# Minibinder against the putative ribonuclease YeeF

The target is the putative ribonuclease YeeF from Gammaproteobacteria.

Target sequence: MSFYCFIVSVYTYETDHLGRVVNVKGKLKLSPLGNKDRNESHRSLYRQKKYGPDVARSEDKVEQYDGGHLIATLFIGPAEKINMIPQLRRKNQNRKIDGQWYNMERDWAVLLESDPPSEVDIEINIAYEDDQETPKTLWVDSTIDGIIQPREEFEN

Starting binder sequence: EEEDEEDETEEERERRREARRLLRALYSYAESDDEEEDEPRVFRAAARYFRKYFGGSRYLARHLLYMIRTSPPEDRPSAIRKFLRRLFRAR

Backbone model:
């Protein structure tokens, strides 16, 4: 079984033999333009609104999915397919009790906005079922200013 | 001109009062022998404060409490002040 390693923007991605992203890691930085960087991403918006739902439909998922970024644009996440997964819509819309991806990202942003900024290193691991492109589970490990954080686990 | 001398709003006064209350709770937590008893209350207070004034939430509060507990006891007051100062300075 072969894995490939790619550096995209400031992040390192690994894919499995089916070309699915299984790991991404790097040191978070705030985009100097914030969400304005999304003006360049008409292609990315199309993929978000079509890719996620299309993949989930082809895999007979009952739940609704969107294209979600592994690394948010706020953190200079690339507008490339490798940085995009079908992500359960409820998690994007802040409906899970304690495992909300969005709240985790906002807290990282607060830490990066501190003066001086905290150093936030993250690693996301993605597990799949069979040959599906829709992730089953994501684990997020992080270190804040050298302090290892408890792992966050998300069911997708 | 003299804007700085008259400029503290009631909102700024309230924020400072709430910051002082949170700081006292954090110091008490840092000194506590009964961490399990105190943690839920301190966690909720920190999460509420961060949500109100920084847009942060429970993950930021959890990090703060974890940082306190993983620091040597003698370093905890300094670690608390350094963390909060870095957040306040960004404001």
């Amino acid at each position: 079984m072969s894995f490939y390693c790619f550096i995209v923007s400031v992040y390192t991605y690994e894919t499995d033999h089916l070309g699915r992203v299984v790991n991404v890691k790097g040191k978070l930085k705030l985009s100097p333009l914030g969400n304005k960087d999304r003006n360049e991403s008409h292609r990315s918006l199309y993929r978000q609104k079509k890719y996620g739902p299309d993949v989930a439909r082809s895999e007979d998922k009952v739940e609704q999915y969107d294209g979600g970024h592994l690394i948010a644009t706020l953190f200079i996440g690339p507008a490339e397919k490798i940085n995009m997964i079908p992500q359960l819509r409820r998690k994007n819309q802040n409906r899970k009790i304690d495992g909300q991806w969005y709240n985790m990202e906002r807290d990282w942003a607060v830490l990066l906005e501190s003066d001086p900024p905290s150093e936030v290193d993250i690693e996301i691991n993605i597990a799949y079922e069979d040959d599906q492109e829709t992730p089953k589970t994501l684990w997020v490990d992080s270190t804040i200013d050298g302090i290892i954080q408890p792992r966050e686990e998300f069911e997708n | 001109e003299e804007e700085d001398e008259e400029d503290e709003t009631e909102e700024e006064r309230e924020r400072r009062r709430e910051a002082r209350r949170l700081l006292r709770a954090l110091y008490s937590y840092a000194e506590s022998d009964d961490e399990e008893e105190d943690e839920p209350r301190v966690f909720r207070a920190a999460a509420r404060y961060f949500r109100k004034y920084f847009g942060g939430s429970r993950y930021l509060a959890r990090h703060l409490l974890y940082m306190i507990r993983t620091s040597p006891p003698e370093d905890r007051p300094s670690a608390i002040r350094k963390f909060l100062r870095r957040l306040f300075r960004a404001r």

Every structure and effect on binding described here comes from computation rather than experiment.

## Binder helices 3 and 4

The first mutant changes L to H at position 87 in binder helix 4, where leucine only grazes target V110 and S114. It ranks far below the starting design, which remains the incumbent. No reliable pose emerges. Such light contact explains little, though a polar ring may disturb the binder's own packing.

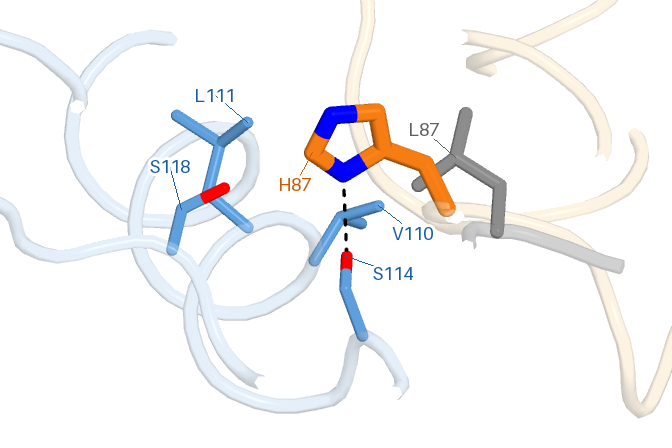
L to H at binder position 87 near target V110, L111 and S114, with the old side chain gray, the new one orange and target residues blue. In every panel, a dashed line is a polar contact in that particular model; only those that persist from model to model count as bonds in the text.

The next mutant combines G to K at position 56, S to N at 57, R to E at 58 and M to L at 67. Binder loop residue G56 lies lightly against target D107 and V110, and S57 hydrogen-bonds to D107 through backbone and side chain. In helix 3, R58 brushes target Q100 and D107, while M67 rests on I147. Predicted affinity is much lower, and the binder cannot be placed with confidence. Crowding or added negative charge near D107 could be responsible, but no substitution is isolated.

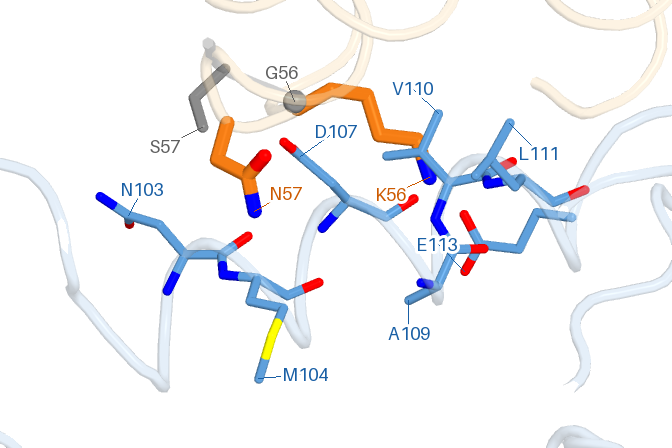
G to K at position 56 and S to N at 57, overlaid on the incumbent's pose near target D107 and V110.

Binder R89, in helix 4, lies against target D115. Changing R to E at position 89 is computed to be unfavorable. The pose is uncertain, but repulsion between the two carboxylates is a plausible cause.

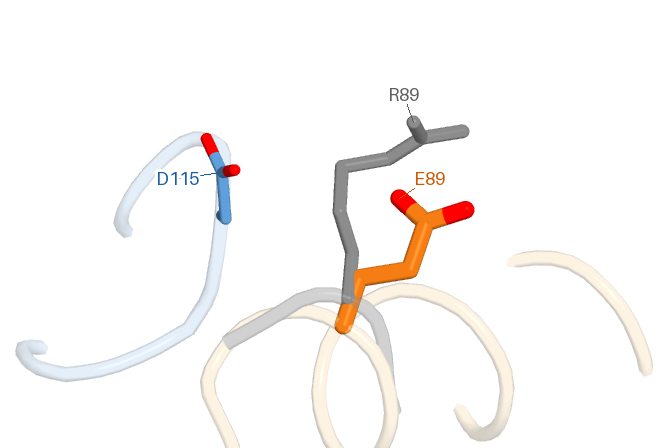
R to E at position 89, beside target D115.

## Around target D115 and D107

Another mutant changes R to Y at position 86 in helix 4. This arginine lies along target D115 and P116, makes a backbone-to-backbone hydrogen bond with D115, hydrogen-bonds to the backbone of P116 and P117, and forms a salt bridge with D145. The substitution is predicted to be strongly deleterious. There is no dependable model of the complex, but tyrosine probably lacks the charge and flexibility to serve this loop.

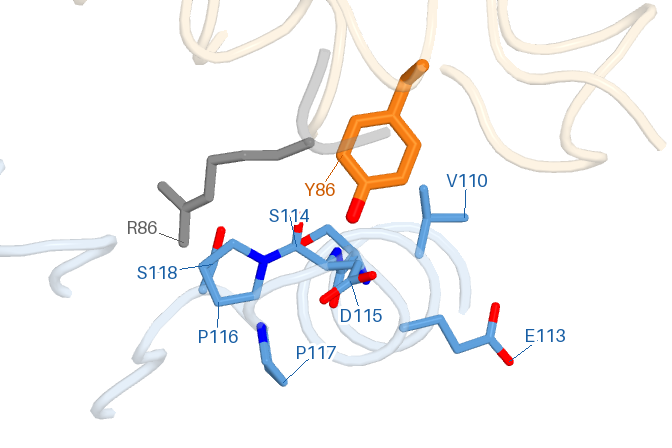
R to Y at position 86, overlaid on the incumbent's pose beside target S114 to S118.

Next comes R to A at position 58, where the binder's arginine makes only glancing contact with target Q100 and D107. The mutant ranks far lower and has no trustworthy pose. The contacts do not account for a loss this large, although positive charge may matter near the acidic D107.

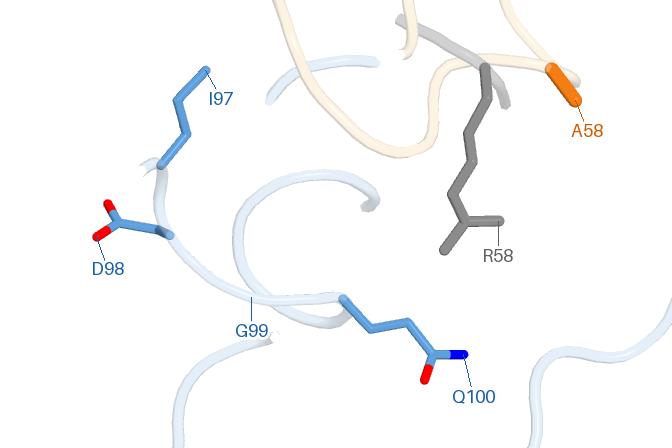
R to A at position 58, near target D98 and Q100.

Changing R to H at position 86 replaces the side chain that reaches the target's P116 and P117 backbone and D145. This is predicted to impair binding severely, and the pose is unresolved. Histidine can donate hydrogen bonds, but it is short and mostly uncharged, so it is likely a poor stand-in.

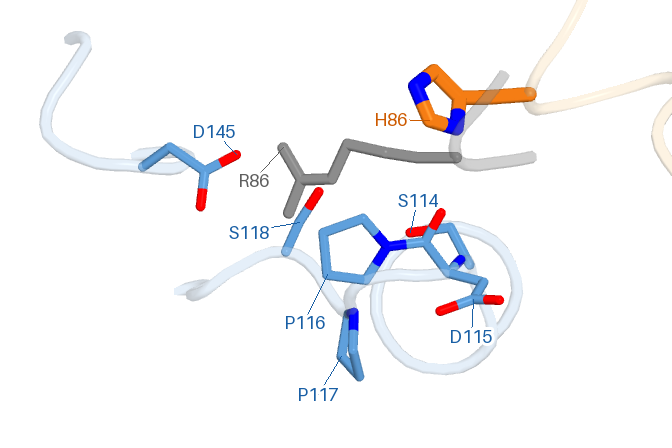
R to H at position 86, with target D115, P116, P117 and D145.

The same arginine, with its contacts to the target loop and D145, is replaced by changing R to F at position 86. Predicted affinity is far lower, with no convincing placement. A phenyl ring offers neither hydrogen bond donors nor charge, which may leave the loop's carbonyls without a partner.

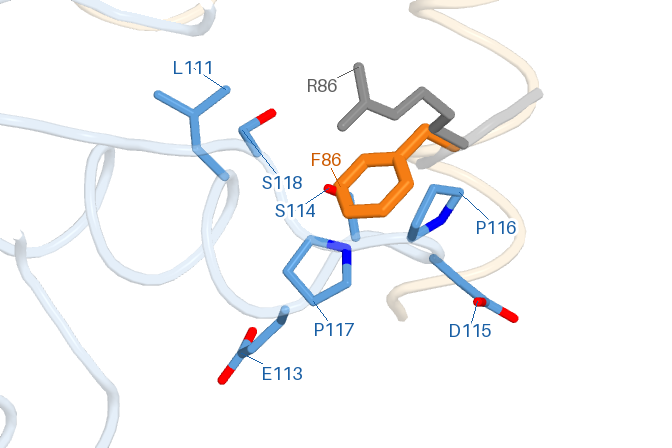
R to F at position 86, overlaid on the incumbent's pose near target S114, D115 and P116.

## Helix 2 and the neighboring contacts

In binder helix 2, F54 makes scant contact with target V110. The mutant with F to L at position 54 ranks far higher and becomes the incumbent. Leucine packs against V110. Elsewhere, binder Y59 gains a hydrogen bond to target E152, binder H63 trades packing on Q149 for packing on I147, and binder A90 leaves S114. A smaller aliphatic side chain may let the helices settle better on the target.

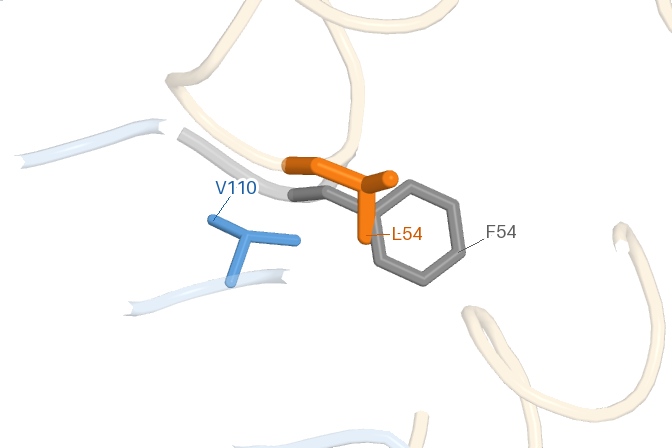
F to L at position 54, beside target V110.

The following mutant carries L to F at position 54, Y to M at 66, R to H at 86 and R to Y at 89. In the incumbent, L54 rests on target V110 and Y66 on I147 and P150. R86 holds the target loop and D145, while R89 lies against D115 and hydrogen-bonds to its backbone. The combination is computed to be highly unfavorable and yields no reliable pose. F54 and H86 have each fared poorly in single comparisons, so they may suffice to explain it, leaving M66 and Y89 unjudged.

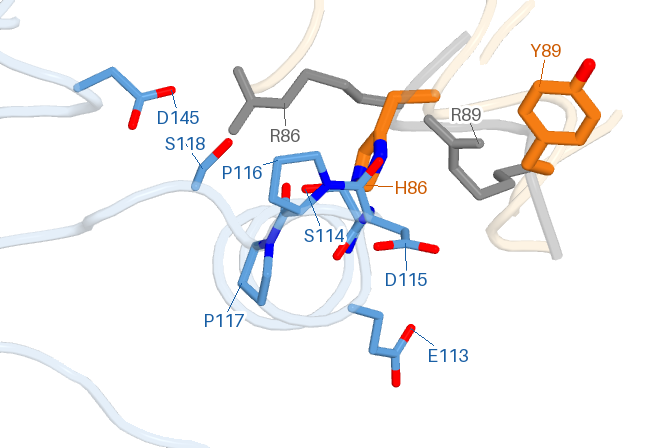
R to H at position 86 and R to Y at 89, overlaid on the incumbent's pose near target D115, P116 and D145.

Another set is R to K at position 58, L to V at 60, R to K at 86 and R to A at 89. Binder R58 skims target D107 and E152. L60, in helix 3, packs against D107, V110 and L111 and makes a backbone hydrogen bond to D107. R86 and R89 both engage the target's D115 loop. Together the substitutions are predicted to improve binding, and all four pass into the new incumbent.

K58 makes a backbone hydrogen bond to target D107, and V60 keeps the leucine's contacts. K86 retains the D115 and P116 contacts and gives up P117 and D145, but adds hydrogen bonds to S114 and S118. A89 hardly reaches D115, and binder Y59 loses its hydrogen bond to E152. Lysine plausibly preserves useful charge at both sites, though no single substitution can take the credit.

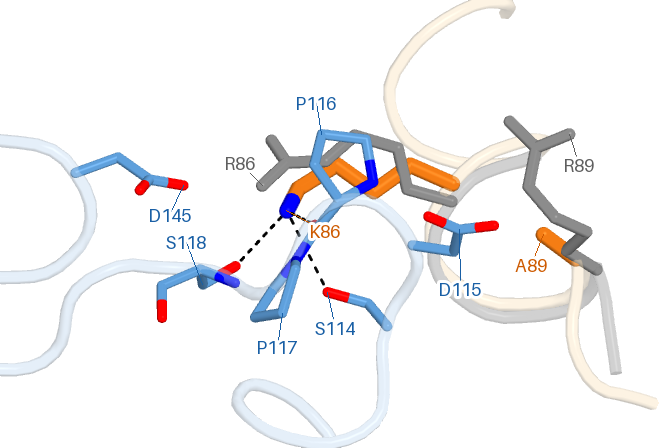
R to K at position 86 and R to A at 89, with target S114, D115, P116, S118 and D145.

## The target's S114 loop and V110

Binder K86 now hydrogen-bonds to target S114, S118 and the loop backbone. Changing K to L at position 86 is predicted to be strongly deleterious. Leucine packs against E113 and S114 instead, and the pose shifts. Binder L54 takes over a backbone hydrogen bond to target R106 from G55, while Y59 leaves N103 and M104 for I144 and a hydrogen bond to E152. Nonpolar packing apparently cannot replace the lysine's polar anchoring.

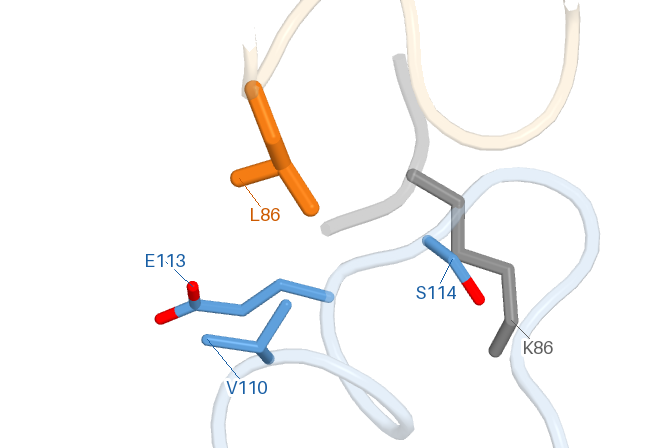
K to L at position 86 near target E113 and S114, with the old binder overlaid on the new pose.

With L to H at position 54, the leucine resting on target V110 is replaced. Predicted affinity is lower. Histidine only grazes V110, binder Y66 loses target P150, and A90 regains S114. A flat, polar ring probably suits this nonpolar spot less well.

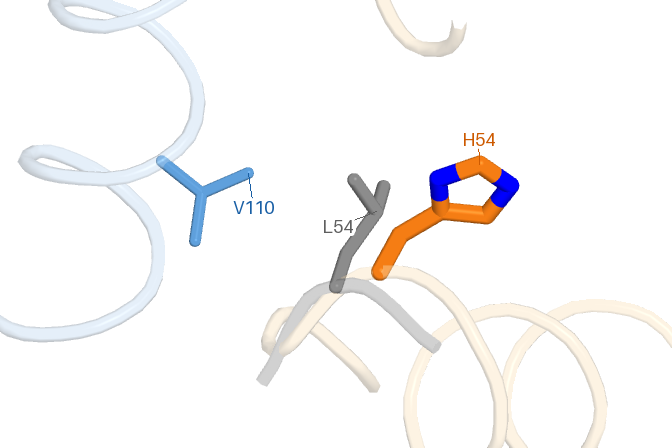
L to H at position 54, beside target V110.

Changing K to Y at position 86 exchanges the amine bonded to the target's S114, S118 and P116 backbone for a phenol. The mutant ranks far lower, with no credible pose. As with the earlier rings, the likely problem is a stiff, neutral group in a site that favors a flexible cation.

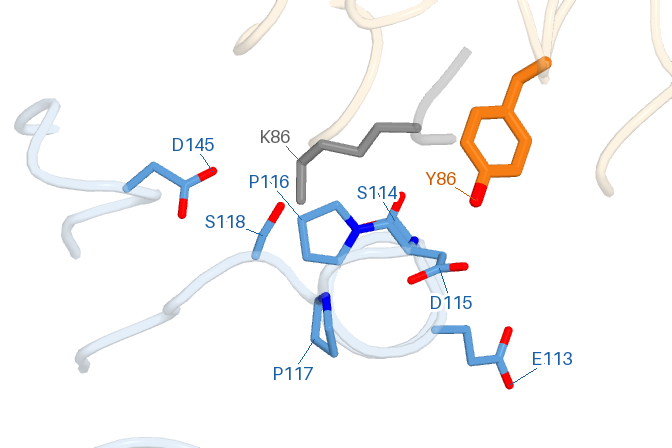
K to Y at position 86, overlaid on the incumbent's pose beside target S114, D115, P116 and S118.

A further mutant combines K to Q at position 58, Y to V at 59, K to E at 86 and R to G at 91. Binder K58 and Y59 make backbone hydrogen bonds to target D107, and Y59 also packs against N103, M104, D107 and E152. K86 grips the target loop, and the terminal R91 forms a salt bridge with E113. The set is predicted to impair binding greatly, and its pose is undetermined. Losing positive charge and aromatic packing against an acidic surface could explain this, but the effects cannot be separated.

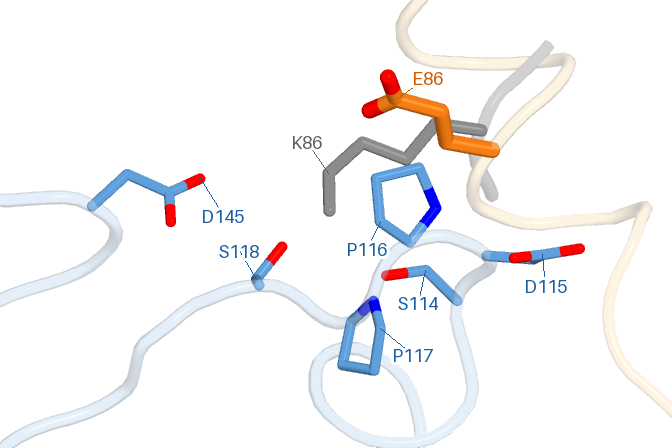
K to E at position 86, with target S114, D115, S118 and D145.

Changing L to V at position 54 shortens the binder side chain that packs against target V110. The substitution is predicted to be neutral, and the incumbent keeps leucine. Valine makes only slight contact with V110, so a compact aliphatic shape may matter more than close packing on that residue.

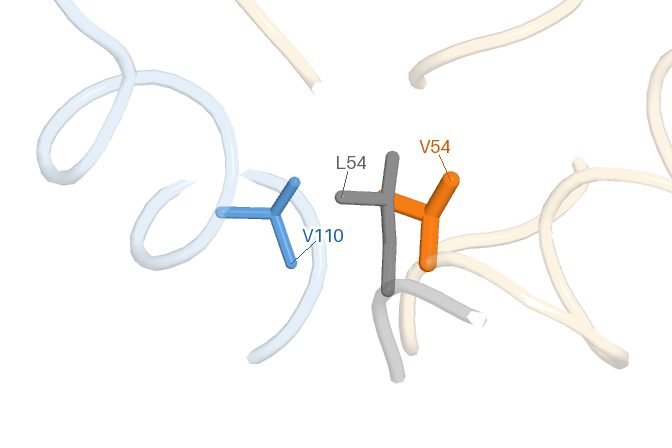
L to V at position 54, beside target V110.

## The whole interface

The best design carries L54, K58, V60, K86 and A89. It ranks far above the start and has a confidently predicted interface.

Final binder sequence: EEEDEEDETEEERERRREARRLLRALYSYAESDDEEEDEPRVFRAAARYFRKYLGGSKYVARHLLYMIRTSPPEDRPSAIRKFLRKLFAAR

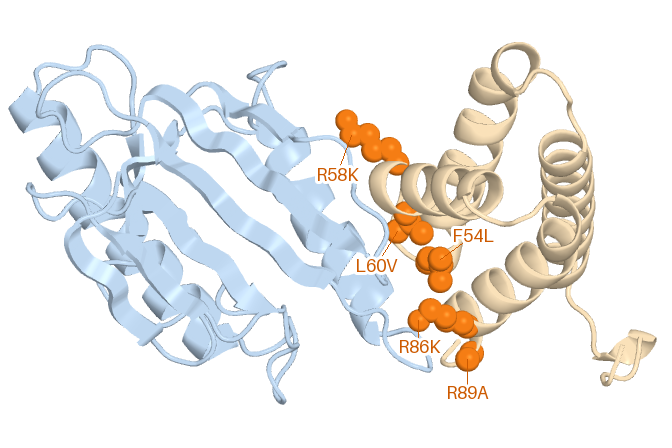
The final complex, with the target pale blue, the binder pale orange and side chains that differ from the start as orange spheres.

The predictions favor a long, flexible, positive side chain at binder position 86, lysine or arginine, to hydrogen-bond with the target loop from S114 to S118. Rings and leucine fare very poorly there. Position 54 favors leucine or valine beside target V110, rather than phenylalanine or histidine. Position 58 appears to need a basic residue, although its contacts do not show why. Alanine at 89 is tolerated in combination, while glutamate at 89 and histidine at 87 are best avoided.

In the final model, the binder backbone from 57 to 60 hydrogen-bonds to target D107. Binder Y59 covers target N103 and M104, V60 and F83 meet L111, and H63, Y66 and M67 cover I144, I147 and P150. Binder R62 and R91 pair with target E152 and E113. None of these side chains is tested alone, but the models favor keeping this nonpolar packing, with positive charge facing the target's acidic residues.